# Designing a nanobody against a HicB family antitoxin

The nanobody covered a patch of strands and loops on a type II toxin-antitoxin system HicB family antitoxin from uncultured Slackia sp. This surface mixed acidic side chains with small polar and hydrophobic ones.

Target sequence: MGKYIYDAVLTPEEEGGYSVDVPALPGCFTCGDDYRDAVFMAADAMKTWIAAALADGRALPPYERAEAPEGCERVSVFVEALED

Starting nanobody: DVQLVESGGGSVQAGGSLRLSCAASGRTIRILIGAWFRQAPGKEREFVVAIDLKRDSTSYADSVKGRFTISVDNAKDTVYLQMNSLKPEDTAVYYCAAVIRNLVTGRMSMYWGLGTQVTVSS

Co-folded model of the target and the binder:
Amino acid sequence: MGKYIYDAVLTPEEEGGYSVDVPALPGCFTCGDDYRDAVFMAADAMKTWIAAALADGRALPPYERAEAPEGCERVSVFVEALED
Amino acid sequence: DVQLVESGGGSVQAGGSLRLSCAASGRTIRILIGAWFRQAPGKEREFVVAIDLKRDSTSYADSVKGRFTISVDNAKDTVYLQMNSLKPEDTAVYYCAAVIRNLVTGRMSMYWGLGTQVTVSS
Repeated sequence: MGKYIYDAVLTPEEEGGYSVDVPALPGCFTCGDDYRDAVFMAADAMKTWIAAALADGRALPPYERAEAPEGCERVSVFVEALED
Repeated sequence: DVQLVESGGGSVQAGGSLRLSCAASGRTIRILIGAWFRQAPGKEREFVVAIDLKRDSTSYADSVKGRFTISVDNAKDTVYLQMNSLKPEDTAVYYCAAVIRNLVTGRMSMYWGLGTQVTVSS
């Protein structure tokens, strides 16, 4: 079991909700209906990304602090994965 | 309920080009993020490219940078992938993914297509 942390960037959308991107993990994106939902969806997307990378034997990127553009929020998201 | 349907796949010789389309079925929607993923036999689905229209940012997997181009046409509710200089290692099922807002309900969600086969012969 491995423990992982990466920064998600949450972009508030004009009509509500957030789009979610994890810059350290290419292709790790999702969305949420509000801030709490967006954080949960980020964690879920990260778990999926990590599981696929490990299944293919790919090395995981190191943690790096993400830069959130103006109007976006940065949040560090912790996840656990059963495969290391 | 939105469905994503890919088209434009097929067989091509190495060095050739293909253009994939991904049409969102549904009325009164807006695509916020468009993306393509691919899955080769015996491998997990991998990222190819994504474009975030609000942030005006595009990211490409290193293996396709300079050869592939994504675009989105919200007037046609369609995501495109132009693939040039194709190589045998590009052979895969290509899946469209998108974050889409339903403009009637205001809800956002992420959708996936069923995939289209691309085969590149040497």

Residues are numbered sequentially along each chain, without an antibody numbering scheme. All structures and outcomes were computed from predicted interfaces rather than measured.

## Mutant 1

D52Q and R55F changed CDR2, where D52 had grazed target S19, and R55 had lain against target T11 and P69 while forming a salt bridge with D21. The mutant outperformed the starting design in silico, becoming the running best. Q52 hydrogen-bonded to target S19, and F55 exchanged the salt bridge for added packing on target C72. Either change could explain the gain.

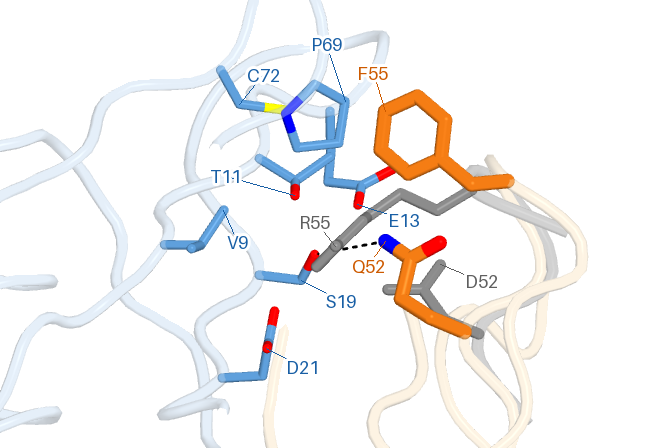
R55F and D52Q near target T11, S19, D21, P69 and C72, with old side chains gray, new ones orange and target residues blue. In every panel, a dashed line is a polar contact in that particular model; a bond that most other predictions lack is treated as absent in the text.

## Mutant 2

This mutant combined K54A, F55V, V99A and M108R. Binder K54 had hydrogen-bonded to the target's P12 backbone, and F55 had covered T11, P69 and C72. In CDR3, V99 had touched target F29 and C31, and M108 target E13, G17, Y18 and C31. It underperformed the running best badly in silico. R108 formed a salt bridge with target D33, but the three smaller side chains all shed contacts, which probably cost more.

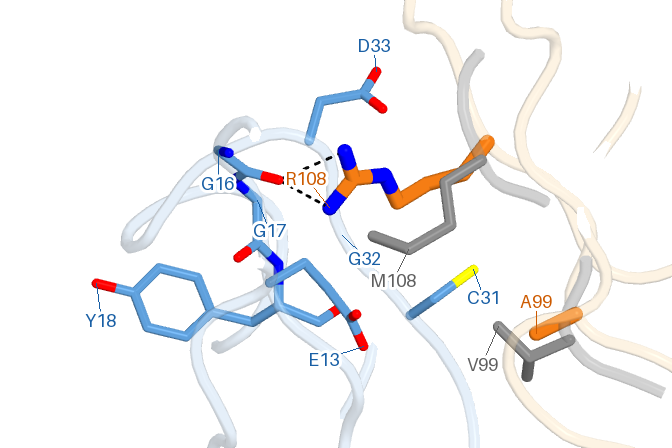
M108R and V99A near target E13, G17, Y18, C31 and D33.

## Mutant 3

I33L (CDR1), F55W, V99F and R101H (CDR3) came together. Binder I33 and V99 had flanked target F29, F55 had reached P69, and R101 had formed a salt bridge with E15. In silico, the mutant fell far short of the running best. No reliable pose emerged, so crowding by the larger rings remained only a guess.

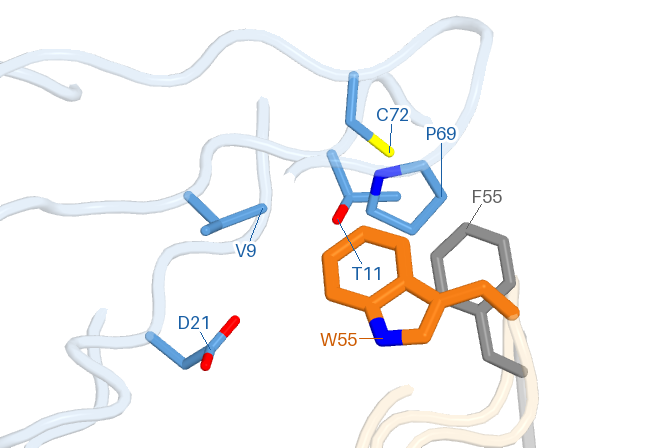
F55W near target T11, P69 and C72.

## Mutant 4

K54V alone replaced the lysine that rested on target T11 and bonded to the P12 backbone. It underperformed the running best in silico. Valine kept the T11 contact but had no side-chain donor, suggesting that the hydrogen bond mattered.

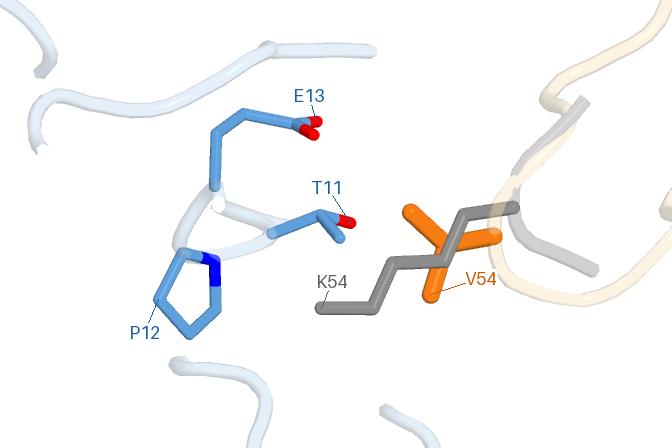
K54V near target T11, P12 and E13.

## Mutant 5

K54F, F55M, R101I and M108F replaced binder residues touching target P12, P69, E15 and Y18, respectively. The mutant underperformed the running best by a wide margin in silico. F108 spread over more of the target, but M55 retained only P69, and the polar bonds of K54 and R101 vanished. Extra packing apparently could not compensate.

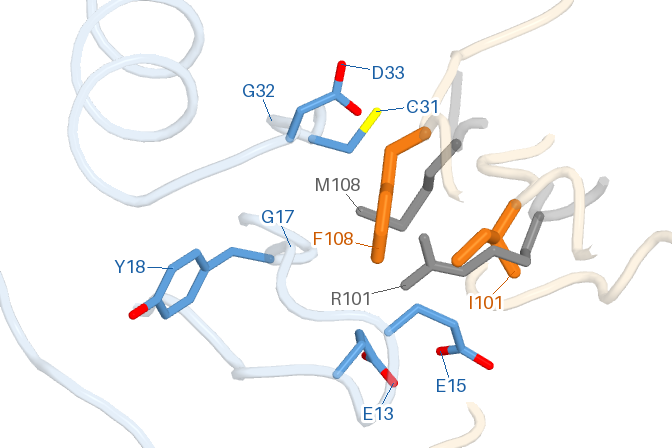
M108F and R101I near target E13, E15, Y18, C31 and D33.

## Mutant 6

The changes were R30Y, F55I, A97P and L103M. Binder R30 (CDR1) had paired with target E15 and F55 with T11, P69 and C72, while A97 and L103 (CDR3) had brushed F29 and E15. The result was far below the running best in silico. I55 touched only target P69, and the other new residues made no lasting contact. Proline may also have distorted the base of CDR3.

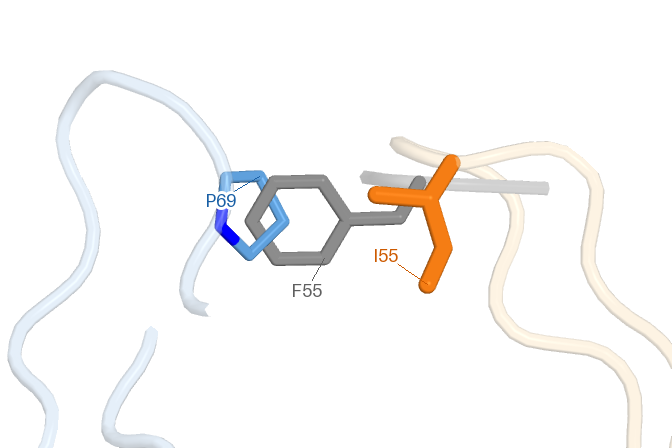
F55I near target P69, with the old binder laid onto the new pose.

## Mutant 7

L103F and M110S altered CDR3, where L103 had skimmed target E15 and M110 had leaned on F29. The mutant matched the running best in silico. F103 settled against target E15, S110 made only glancing contacts, and binder R101 lost its salt bridge. Gains and losses may have cancelled.

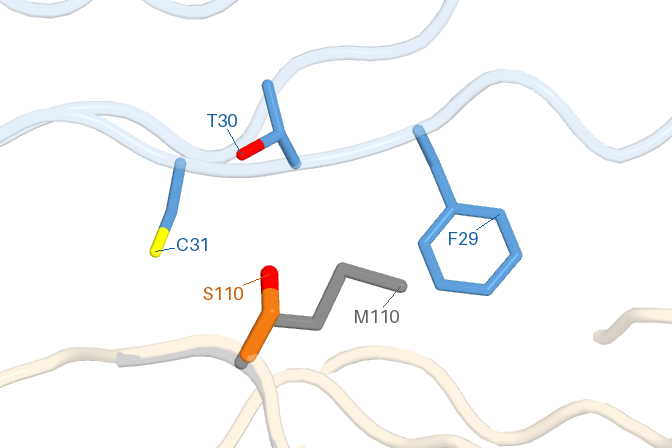
M110S near target F29, T30 and C31.

## Mutant 8

Q52I, K54A, S109R and M110E were combined. Binder Q52 and K54 had hydrogen-bonded to target S19 and P12, S109 had grazed C31, and M110 had touched F29. In silico, this underperformed the running best. E110 gained a hydrogen bond to target T30, but both CDR2 bonds disappeared, plausibly the greater loss.

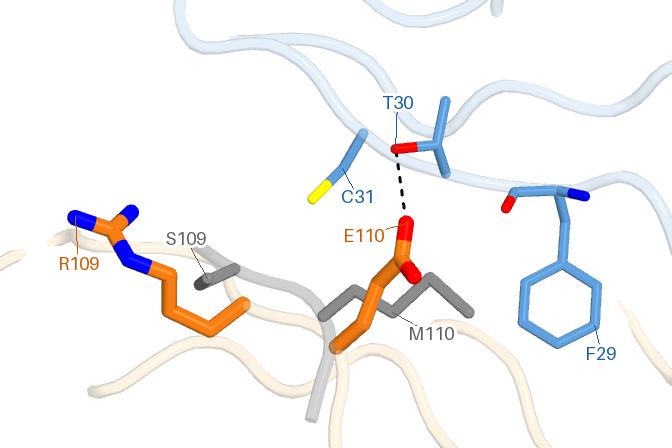
M110E and S109R near target F29, T30 and C31.

## Mutant 9

F55Y added a hydroxyl to the ring over target T11, P69 and C72, while M108A shortened the side chain spanning target E13, G17, Y18 and C31. The pair underperformed the running best heavily in silico. Y55 kept the same partners, whereas A108 retained only C31. Lost packing seemed the likelier cause, though the hydroxyl could have contributed.

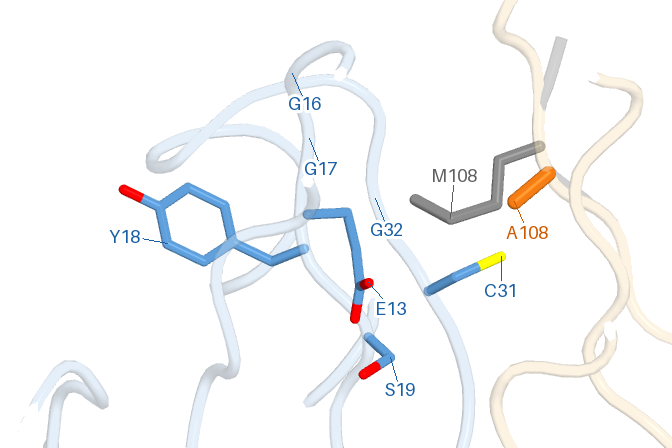
M108A near target E13, G17, Y18 and C31.

## Mutant 10

I33V trimmed a residue on target F29, and K54T replaced the lysine bonded to target P12. The running best outperformed this mutant in silico. V33 still touched F29, and T54 hydrogen-bonded to target E13 instead, apparently a poor substitute for the backbone bond.

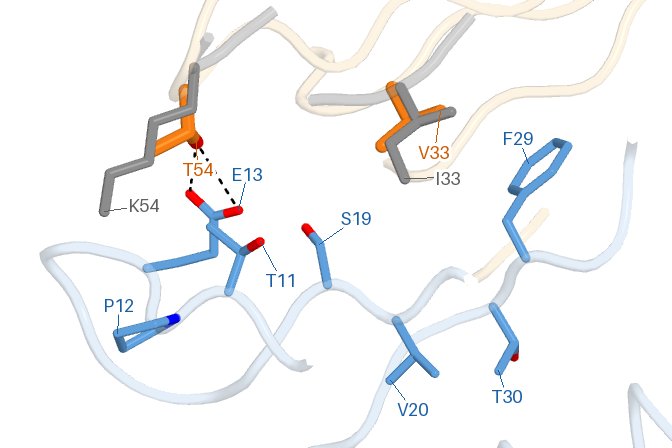
K54T and I33V near target T11, P12, E13 and F29.

## Mutant 11

I33H changed only the isoleucine beside target F29. It performed about as well as the running best in silico, without replacing it. Histidine also lay against F29, suggesting some tolerance for a polar ring here.

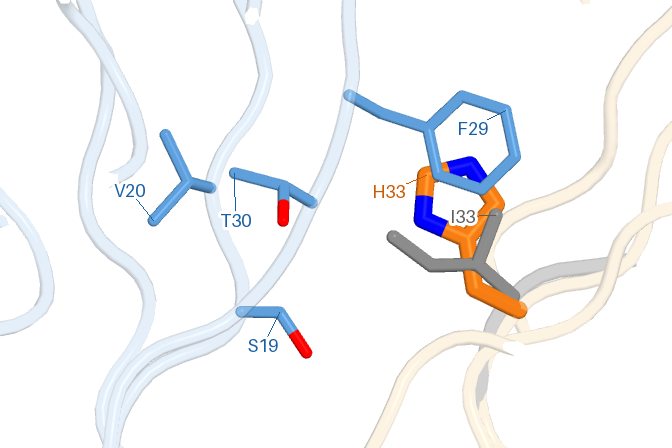
I33H near target S19 and F29.

## Mutant 12

R30G and K54Y removed the binder's basic side chains facing target E15 and P12. In silico, the mutant underperformed the running best severely. G30 made no stable contact, and Y54 reached target C72 but lost the P12 bond. Binder F55 also left target T11, perhaps displaced by its bulky neighbor.

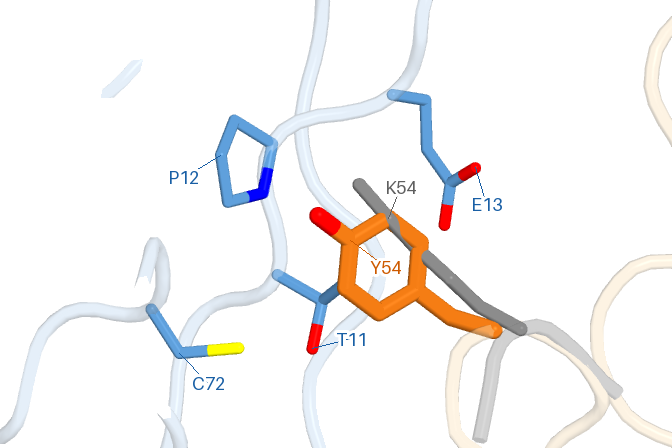
K54Y near target T11, P12 and C72.

## Mutant 13

F55L alone replaced the ring covering target T11, P69 and C72. It outperformed the running best in silico and took its place. Leucine kept all three partners, while binder Q52 gained a hydrogen bond to target E13 and I33 reached S19. The smaller side chain may have let CDR2 seat better, even as framework E44 lost contacts with target A55 and D56.

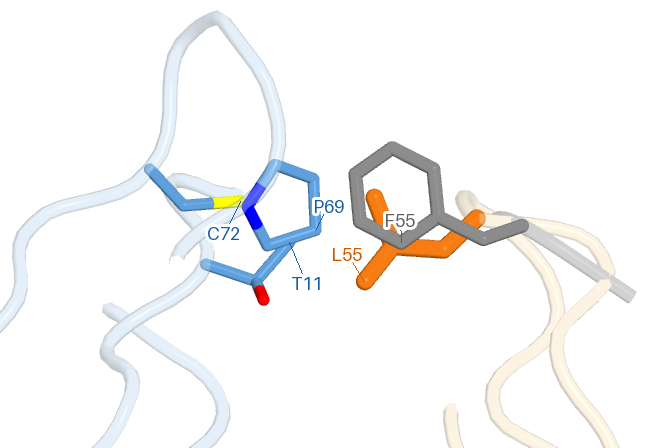
F55L near target T11, P69 and C72.

## Mutant 14

R30L, V99I, L103A and S109G came next. Binder R30 had paired with target E15, V99 had touched F29 and C31, S109 had brushed C31, and L103 had lacked a steady partner. The mutant tied roughly with the running best in silico and was set aside. I99 added target T30, possibly offsetting the loss of the R30 and R101 salt bridges to E15.

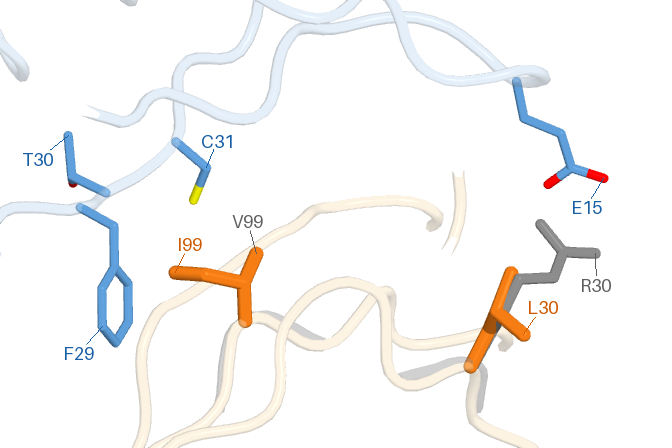
V99I and R30L near target E15, F29, T30 and C31.

## Mutant 15

This mutant carried L53V, R107K, S109G and M110T. Binder L53 and R107 had made no steady contact, S109 had skimmed target C31, and M110 had rested on F29. It outperformed the running best in silico, and all four changes were kept. The new residues touched the target lightly at most. Binder Q52 gained target T11, but M108 lost E13 and Y18, so the contacts did not explain the improvement.

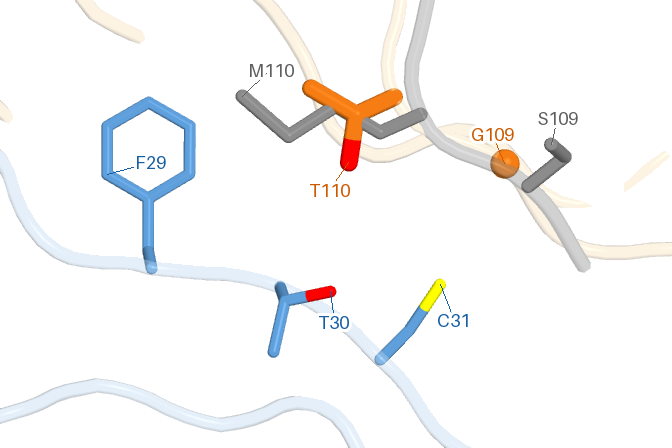
M110T and S109G near target F29, T30 and C31.

## Mutant 16

I33V, L55F, R101F and G109V were tried together. Binder I33 had touched target S19 and F29, L55 had covered T11, P69 and C72, R101 had bonded to E15 and the G16 backbone, and G109 had grazed C31. The mutant greatly underperformed the running best in silico. F55 kept the same partners, but V33 lost S19 and F101 lost both polar bonds. Placing a hydrophobic ring against an acidic loop was a plausible cause.

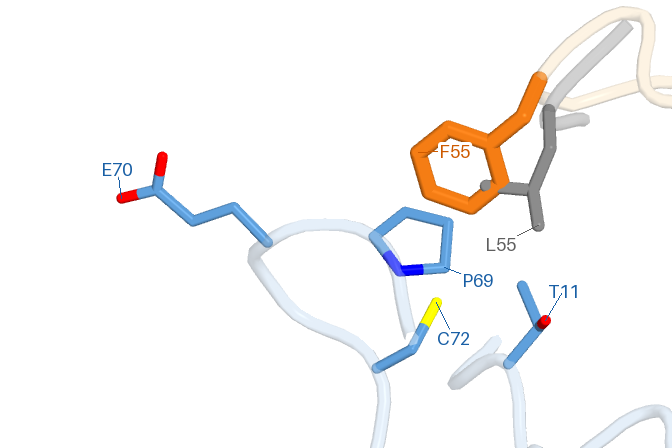
L55F near target T11, P69 and C72.

## What the target wants from a binder

Mutant 15 was the overall best, carrying D52Q, L53V, R55L, R107K, S109G and M110T. It far outperformed the starting design in silico, with a confidently predicted interface.

Final nanobody: DVQLVESGGGSVQAGGSLRLSCAASGRTIRILIGAWFRQAPGKEREFVVAIQVKLDSTSYADSVKGRFTISVDNAKDTVYLQMNSLKPEDTAVYYCAAVIRNLVTGKMGTYWGLGTQVTVSS

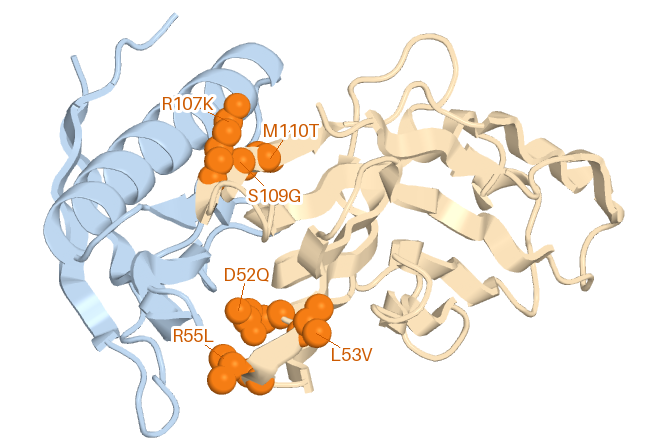
The final complex, with the target pale blue, the binder pale orange and side chains differing from the start as orange spheres.

The predictions favored largely hydrophobic cover for target F29 and its surroundings, supplied by binder I33, A35, F37, F47 and V99. In CDR2, they favored glutamine at 52 to bond with target E13 and S19, lysine at 54 for the P12 backbone, and leucine at 55 against T11, P69 and C72.

In CDR3, they favored R101 facing target E15 and G16, and M108 against G17 and C31. Every mutant replacing either fared far worse, although none isolated that change. Binder R30's salt bridge seemed more expendable, and small residues suited 109 and 110.

The predictions argued against replacing binder K54, against side chains at 55 that covered only part of its patch, and against trading backbone hydrogen bonds for hydrophobic bulk.